# Nanobody variants against ribosomal protein bS16

The target was small ribosomal subunit protein bS16 from Gammaproteobacteria.

Target sequence: MVKIRLSRGGAKGRPFYHIIVTDGRNARDGRNIERVGYFNPIAAGKDVRLELDTAKVKAWVEKGAQMTEKVKSLYKEANKKAA

Starting nanobody, numbered sequentially along the chain: QVQLVESGGALVQPGGSLRLSCAASGFTDRFYTDRWYRQAPGKEREWVATITSIQRETAYEDSVKGRFTISRDDARNTVYLQMNSLKPEDTAVYYCAKQEVLFTPGGPYTSWGQGTQVTVSS

All structures and outcomes described here were predicted by a model, and none was measured.

## 1. Gln55→Leu

In the starting design, Gln55 of CDR2 hydrogen-bonded to the backbone of target Ala78 and, through its own backbone, to target Glu51. With leucine there, predicted affinity was higher, and this mutant became the best design so far.

Leu55 kept the bond to Glu51 and rested against target Ala78 and Lys81, although binder Pro108 lost contact with target Phe16. The alanine methyl and the hydrocarbon stem of the lysine probably suited a nonpolar partner better than an amide.

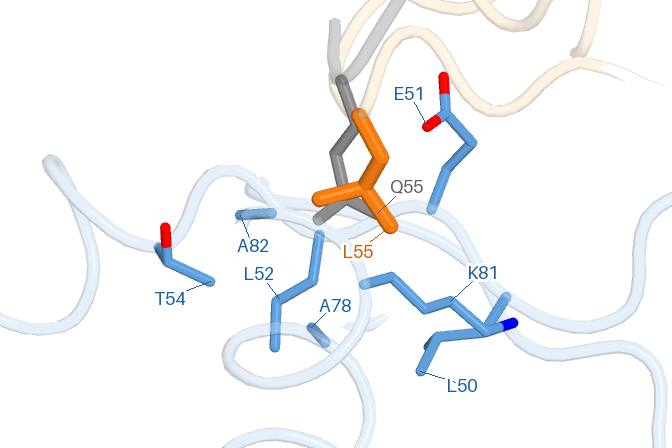
Gln55→Leu near target Glu51, Ala78 and Lys81, with the old side chain in gray, the new one in orange and target residues in blue. In every panel, a dashed line is a polar contact in that particular model; the text follows the consensus of the predictions, so the two can differ.

## 2. Phe103→Tyr

Phe103 of CDR3 lay against target His18, Ile20, Asn32 and Arg35. By the model, the tyrosine mutant was about as likely to bind as the best design so far, and it was not kept.

The ring still met His18, Ile20 and Arg35, while Tyr103 hydrogen-bonded to Asn32 and binder Pro108 returned to target Phe16. The new bond may only have repaid the cost of taking the hydroxyl out of water.

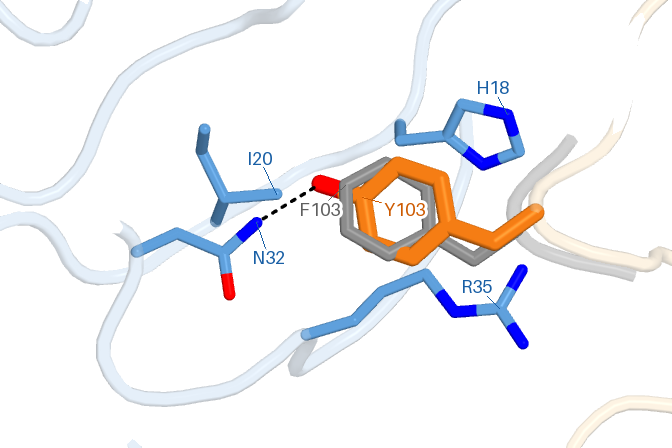
Phe103→Tyr beside target His18, Ile20, Asn32 and Arg35.

## 3. Asp29→Arg

Asp29 of CDR1 formed a salt bridge with target Arg35. Reversing its charge with arginine lowered predicted affinity, so aspartate stayed.

Arg29 found no lasting partner, and packing shifted elsewhere, around target Gly45 and Glu51. A positive side chain close to the target's arginine was plausibly repelled.

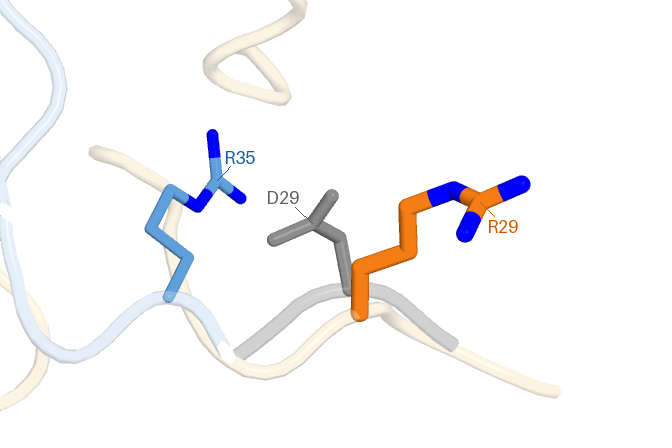
Asp29→Arg with target Arg35.

## 4. Leu102→Val

Leu102 of CDR3 only grazed target His18 and Arg35. The valine mutant was less likely to bind, by the model, and was set aside.

Val102 still brushed His18, but its neighbours suffered: binder Val101 lost its backbone hydrogen bond to target Arg35, and binder Phe103 came away from target Ile20 and Asn32. Valine branches close to the backbone and may have changed the shape of the loop that presented these residues.

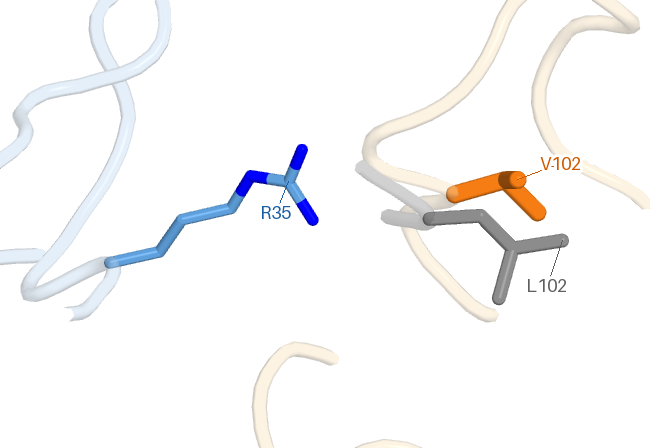
Leu102→Val near target Arg35.

## 5. Arg30→Ile

Arg30 of CDR1 made a salt bridge with target Asp53 and a hydrogen bond to the backbone of target Arg35, while lying near the like charge of target Lys56. With isoleucine, predicted affinity was far lower, and the replacement was dropped.

Ile30 held no stable contact with the target. A short hydrocarbon could supply neither polar interaction, which probably outweighed any relief from the repulsion by Lys56.

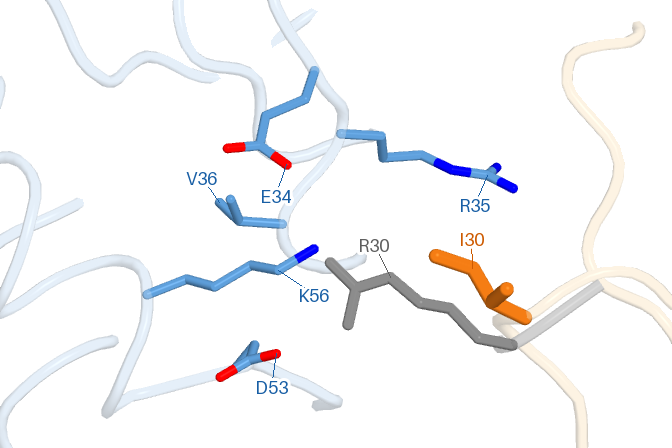
Arg30→Ile among target Glu34, Arg35, Asp53 and Lys56.

## 6. Arg30→Asn

The same binder arginine, with its links to target Asp53 and the Arg35 backbone, was next replaced by asparagine. The model rated this mutant less likely to bind than the best design so far, and arginine remained.

Asn30 also failed to engage the target. Polarity alone appeared insufficient without length and positive charge, though the contacts did not explain why isoleucine had cost more.

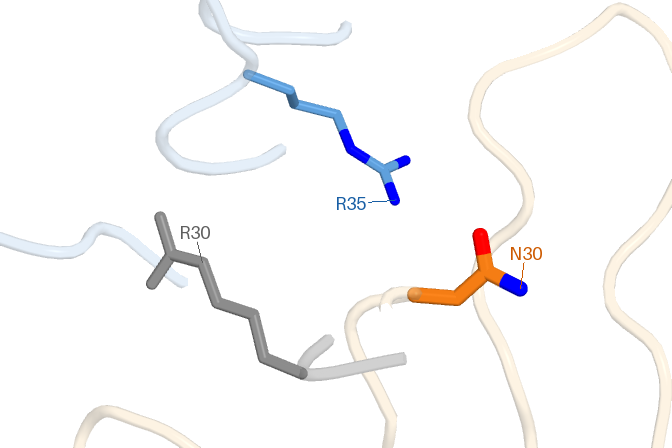
Arg30→Asn near target Arg35, with the old binder superimposed on the new pose.

## 7. Phe103→Trp

Tryptophan brought a larger ring to the spot where binder Phe103 touched target His18, Ile20, Asn32 and Arg35. Predicted affinity was about the same, and phenylalanine was retained.

Trp103 covered those residues and extended to target Glu34. As with tyrosine, the addition brought no clear benefit, suggesting that a plain phenyl ring already provided the useful packing.

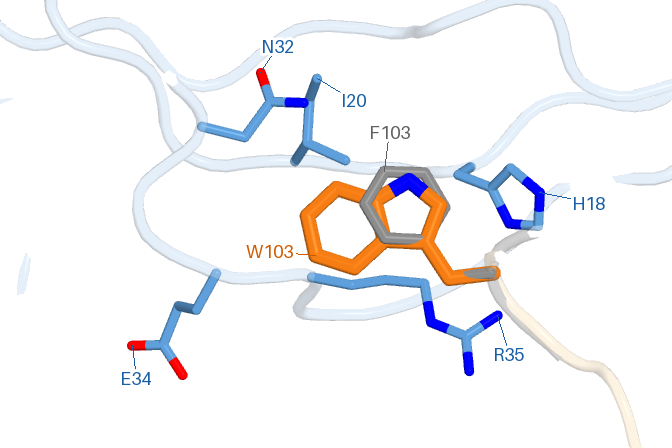
Phe103→Trp with target His18, Ile20, Asn32, Glu34 and Arg35.

## 8. Glu57→Asp

Glu57 of CDR2 lay along target Lys81 and formed a salt bridge with it. Shortening it to aspartate left predicted affinity essentially unchanged, and glutamate stayed.

Asp57 preserved both the packing and the charge pair. The flexible lysine could presumably adjust to an acid of either length.

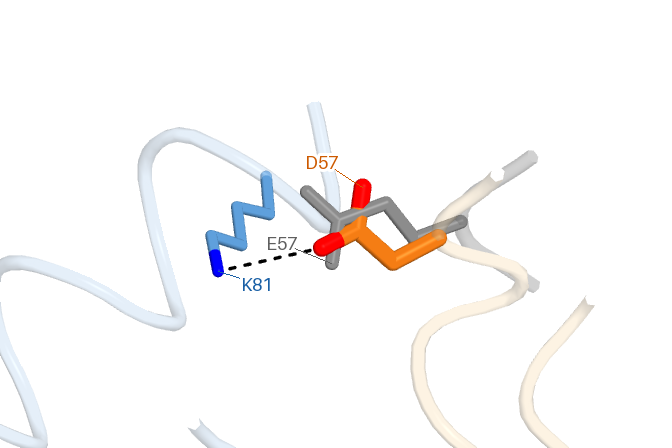
Glu57→Asp beside target Lys81.

## 9. Thr52→Ser

Thr52 of CDR2 sat against target Val48 and Glu51 and hydrogen-bonded to the latter. The serine mutant was more likely to bind, by the model, so Ser52 joined Leu55 in the best design so far.

Serine kept the Val48 contact and the hydrogen bond but no longer packed against Glu51. Elsewhere, binder Arg30 gained a salt bridge to target Glu34, and the binder's own Arg35 met target Lys46 and paired with target Asp47, while binder Ile54 left target Asp53. Removing a methyl group may have let the nanobody settle into a better fit.

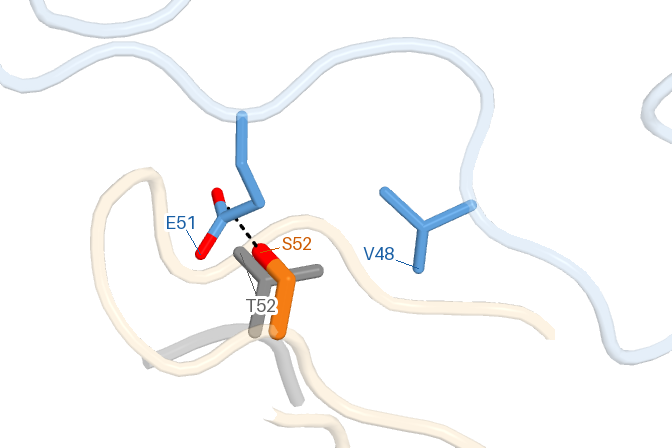
Thr52→Ser next to target Val48 and Glu51.

## 10. Leu55→Tyr

Binder Leu55 now touched target Leu50, Glu51 and Ala78, with its backbone still bonded to Glu51. Tyrosine in its place gave far lower predicted affinity, and leucine was kept.

Tyr55 held on to Glu51 and Ala78, reached target Lys81 and Ala82, and hydrogen-bonded to the backbone of target Leu52. The Leu50 contact disappeared, as did the bridge from binder Arg30 to target Glu34. The ring may have been too bulky, although the contacts alone did not account for so large a drop.

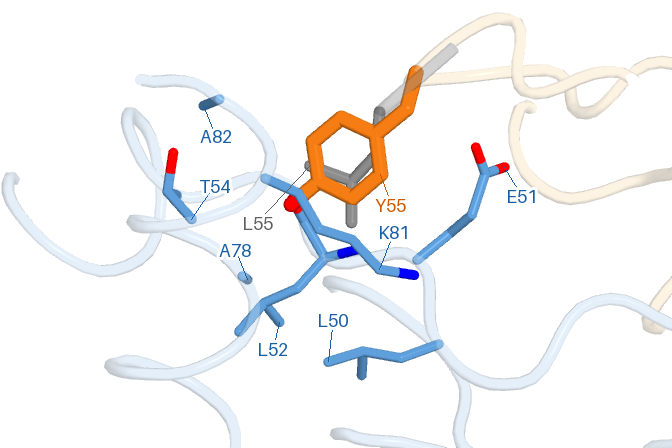
Leu55→Tyr among target Leu50, Glu51, Leu52, Ala78, Lys81 and Ala82.

## 11. Arg35→Tyr

The binder's Arg35, in CDR1, leaned on target Lys46, hydrogen-bonded to its backbone and formed a salt bridge with target Asp47. By the model, the tyrosine mutant was about equally likely to bind, and it was not carried forward.

Tyr35 retained only the packing against Lys46. Binder Thr50, Ile54 and Glu57 picked up contacts with target Lys46, Asp53 and Arg49, respectively, while binder Val101 left target Phe16. Either these shifts compensated or the arginine's polar bonds were worth little.

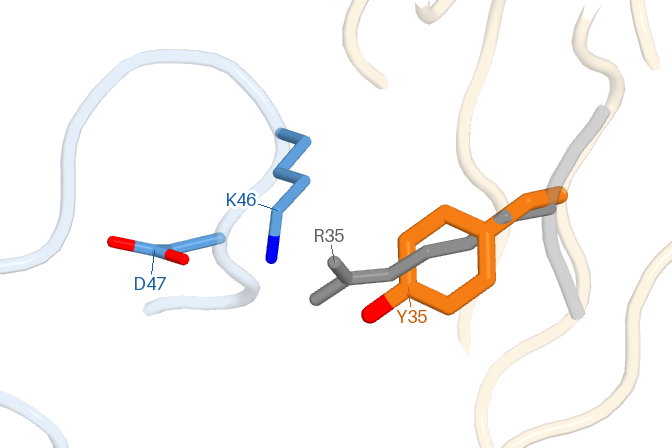
Binder Arg35→Tyr beside target Lys46 and Asp47.

## 12. Asp29→Thr

Threonine removed the charge with which binder Asp29 paired with target Arg35. Predicted affinity hardly moved, and the best design so far stood.

Thr29 made no persistent contact, and binder Arg30 lost its hydrogen bond to the backbone of target Arg35. The salt bridge thus seemed dispensable, and the earlier penalty for Arg29 more likely came from adding positive charge or bulk.

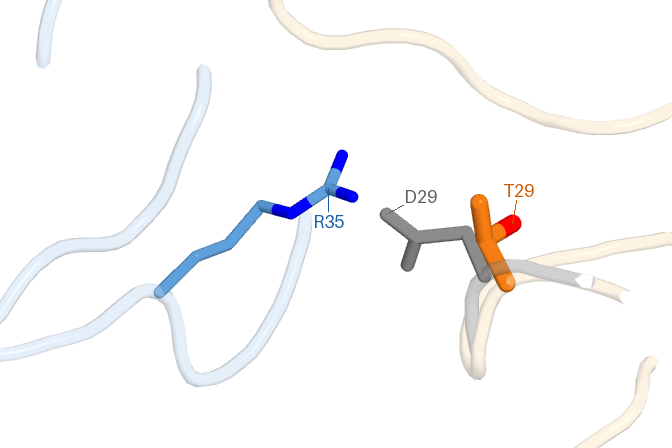
Asp29→Thr with target Arg35.

## 13. Arg35→Gly

Glycine deleted the side chain through which binder Arg35 engaged target Lys46 and Asp47. The model found this mutant about as likely to bind as the best design so far, which kept its arginine.

Gly35 had no regular contact with the target, and nothing was gained elsewhere. Together with the tyrosine mutant, this suggested that the arginine contributed little overall, perhaps because water served those polar groups just as well.

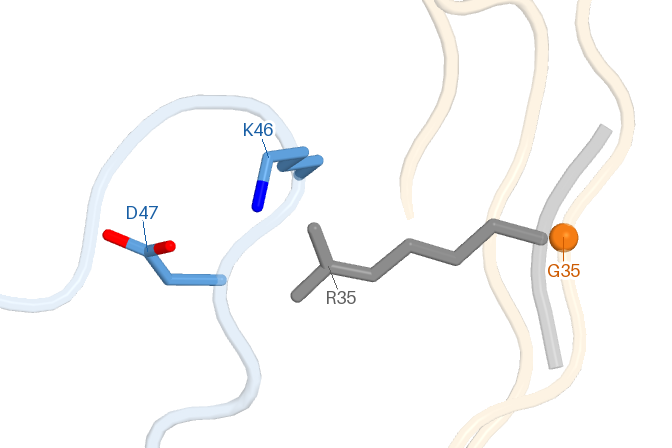
Binder Arg35→Gly near target Lys46 and Asp47.

## 14. Ser52→His

Binder Ser52 touched target Val48 and hydrogen-bonded to target Glu51. The histidine mutant was far less likely to bind, by the model, and was discarded.

The nanobody could not be placed on the target with confidence, so no new contacts could be assigned. Since serine had also outperformed threonine, a reasonable inference was that the site had too little room for a ring.

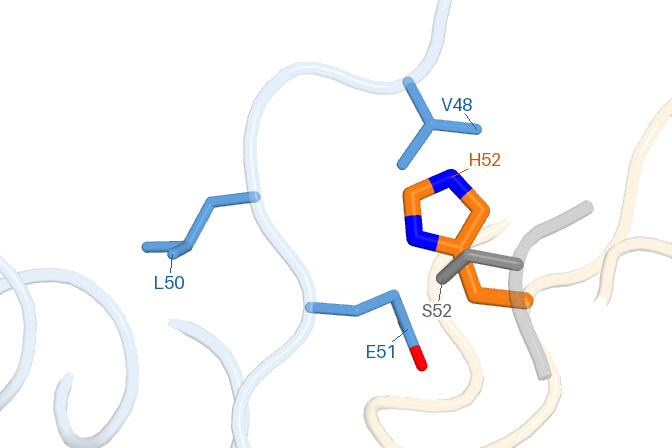
Ser52→His with target Val48, Leu50 and Glu51.

## 15. Phe31→Ala

Phe31 of CDR1 spread over the target strand formed by Arg35, Val36, Gly37 and Tyr38, and also touched target Glu51. Trimming it to alanine lowered predicted affinity, so the ring stayed.

Ala31 no longer held against the target. Neighbouring binder Arg30 lost its bonds to target Glu34, Asp53 and the Arg35 backbone, although binder Ile54 regained contact with Asp53. The ring probably both covered the strand and helped to position the arginine.

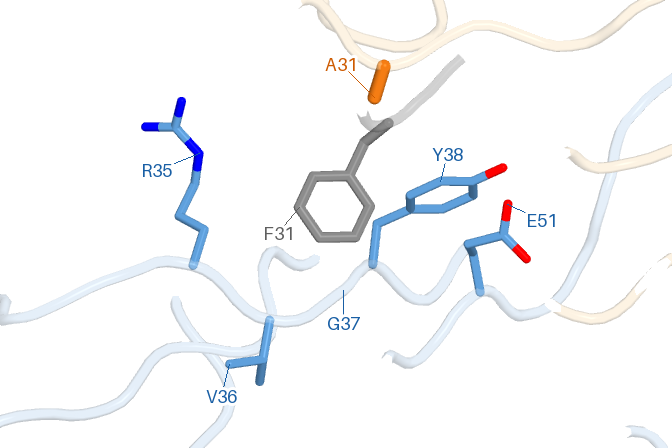
Phe31→Ala beside target Arg35, Val36, Gly37, Tyr38 and Glu51.

## 16. Arg30→Lys

At this stage binder Arg30 bridged target Glu34 and Asp53, bonded to the backbone of target Arg35 and lay close to target Lys56. With lysine, predicted affinity was about level, and the replacement was not adopted.

Lys30 kept only the salt bridge to Asp53. Set beside the isoleucine and asparagine mutants, this pointed to a long, positive side chain reaching Asp53 as the feature that mattered.

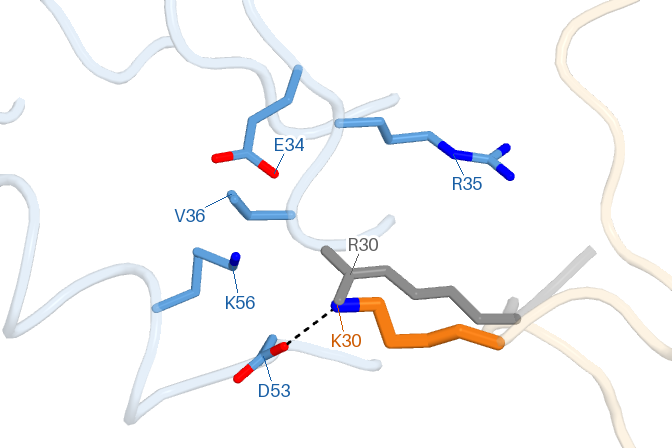
Arg30→Lys among target Glu34, Arg35, Asp53 and Lys56.

## 17. Pro108→Phe

Pro108 of CDR3 had no consistent target contact in the best design so far. The phenylalanine mutant was more likely to bind, by the model, and Phe108 was carried forward with Ser52 and Leu55.

The new ring lay against target Phe16, which proline had reached only in some variants. A larger, aromatic side chain probably closed the gap and buried more nonpolar surface.

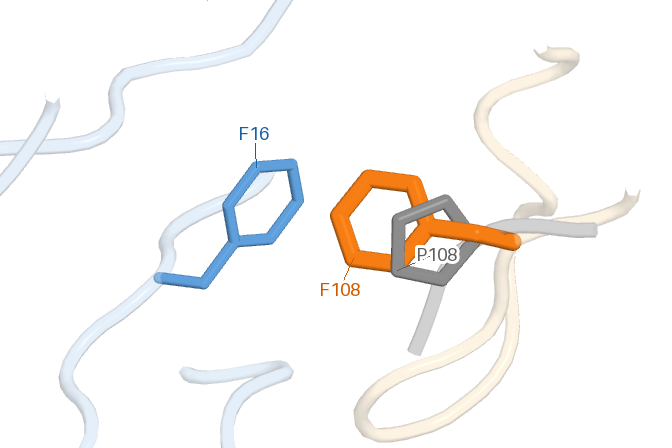
Pro108→Phe next to target Phe16.

## 18. Tyr32→Glu

Tyr32 of CDR1 made only glancing contact with target Glu51. Predicted affinity was lower with glutamate, and tyrosine was retained.

Glu32 likewise just skimmed Glu51. Binder Arg30 lost its packing against target Asp53, as did binder Glu57 against target Lys81, while binder Phe103 gained contact with target Asn32. Repulsion between the glutamates, or loss of the ring's support for the loop, could have been responsible.

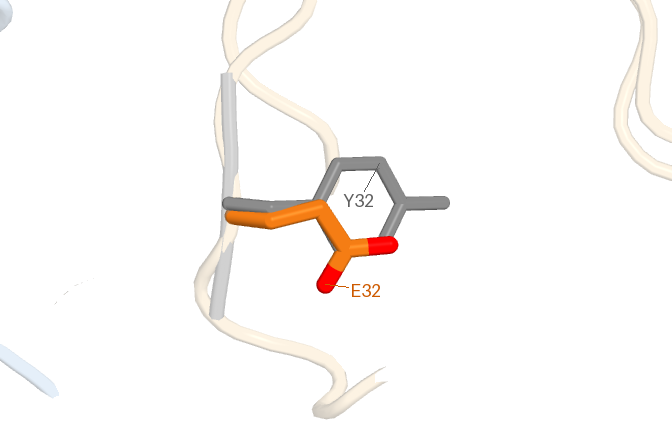
Tyr32→Glu, with no target residue near enough to be drawn.

## 19. Phe103→Tyr

Tyrosine was tried again at binder position 103, now alongside Ser52 and Phe108, where phenylalanine touched target His18, Ile20 and Arg35. Predicted affinity was about unchanged, and Phe103 stayed.

Tyr103 kept those contacts and again hydrogen-bonded to target Asn32. The matching result in both backgrounds suggested that this bond offered little net gain.

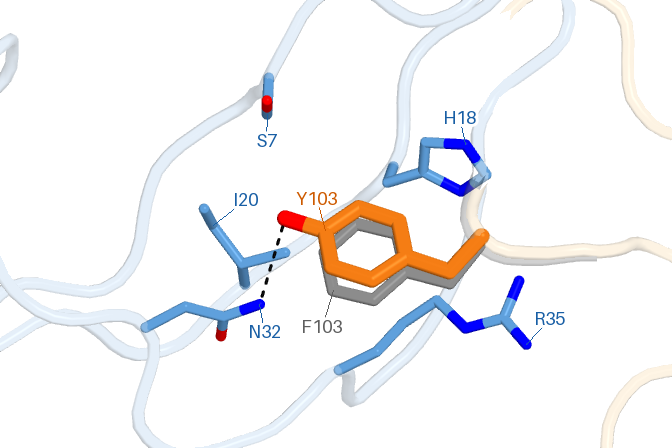
Phe103→Tyr with target Ser7, His18, Ile20, Asn32 and Arg35.

## The best design and what the predictions favor

The best design overall was mutant 17, which combined Thr52→Ser, Gln55→Leu and Pro108→Phe. Its predicted affinity was far higher than that of the starting design, and its interface was modelled with confidence.

Final sequence: QVQLVESGGALVQPGGSLRLSCAASGFTDRFYTDRWYRQAPGKEREWVATISSILRETAYEDSVKGRFTISRDDARNTVYLQMNSLKPEDTAVYYCAKQEVLFTPGGFYTSWGQGTQVTVSS

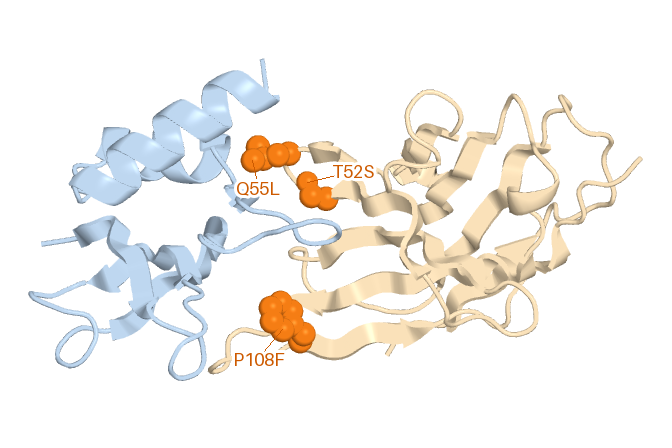
The whole final complex, with the target in pale blue, the binder in pale orange and the side chains that differ from the start as orange spheres.

In CDR1, the predictions favor a long, positive side chain at position 30, arginine or lysine, to pair with target Asp53, and phenylalanine at 31 to cover the target strand from Arg35 to Tyr38. In CDR2, where the backbone of residues 53 to 55 bonded to target Glu51, they favor a small serine at 52 and a medium-sized, nonpolar leucine at 55, against target Leu50 and Ala78. In CDR3, they favor phenylalanine at 108 against target Phe16, while any of the aromatic rings tried at 103 suited target His18, Ile20 and Arg35.

Other binder positions were more forgiving. Either acid served at 57, and the salt bridges from 29 and 35 could each be given up at little predicted cost.

The predictions argue most strongly against histidine at binder position 52, tyrosine at 55 and isoleucine at 30. They also disfavor asparagine at 30, arginine at 29 and alanine at 31. Binder Tyr32 and Leu102 hardly met the target, yet glutamate at 32 and valine at 102 each lowered predicted affinity, so a light contact should not be taken as freedom to change a residue.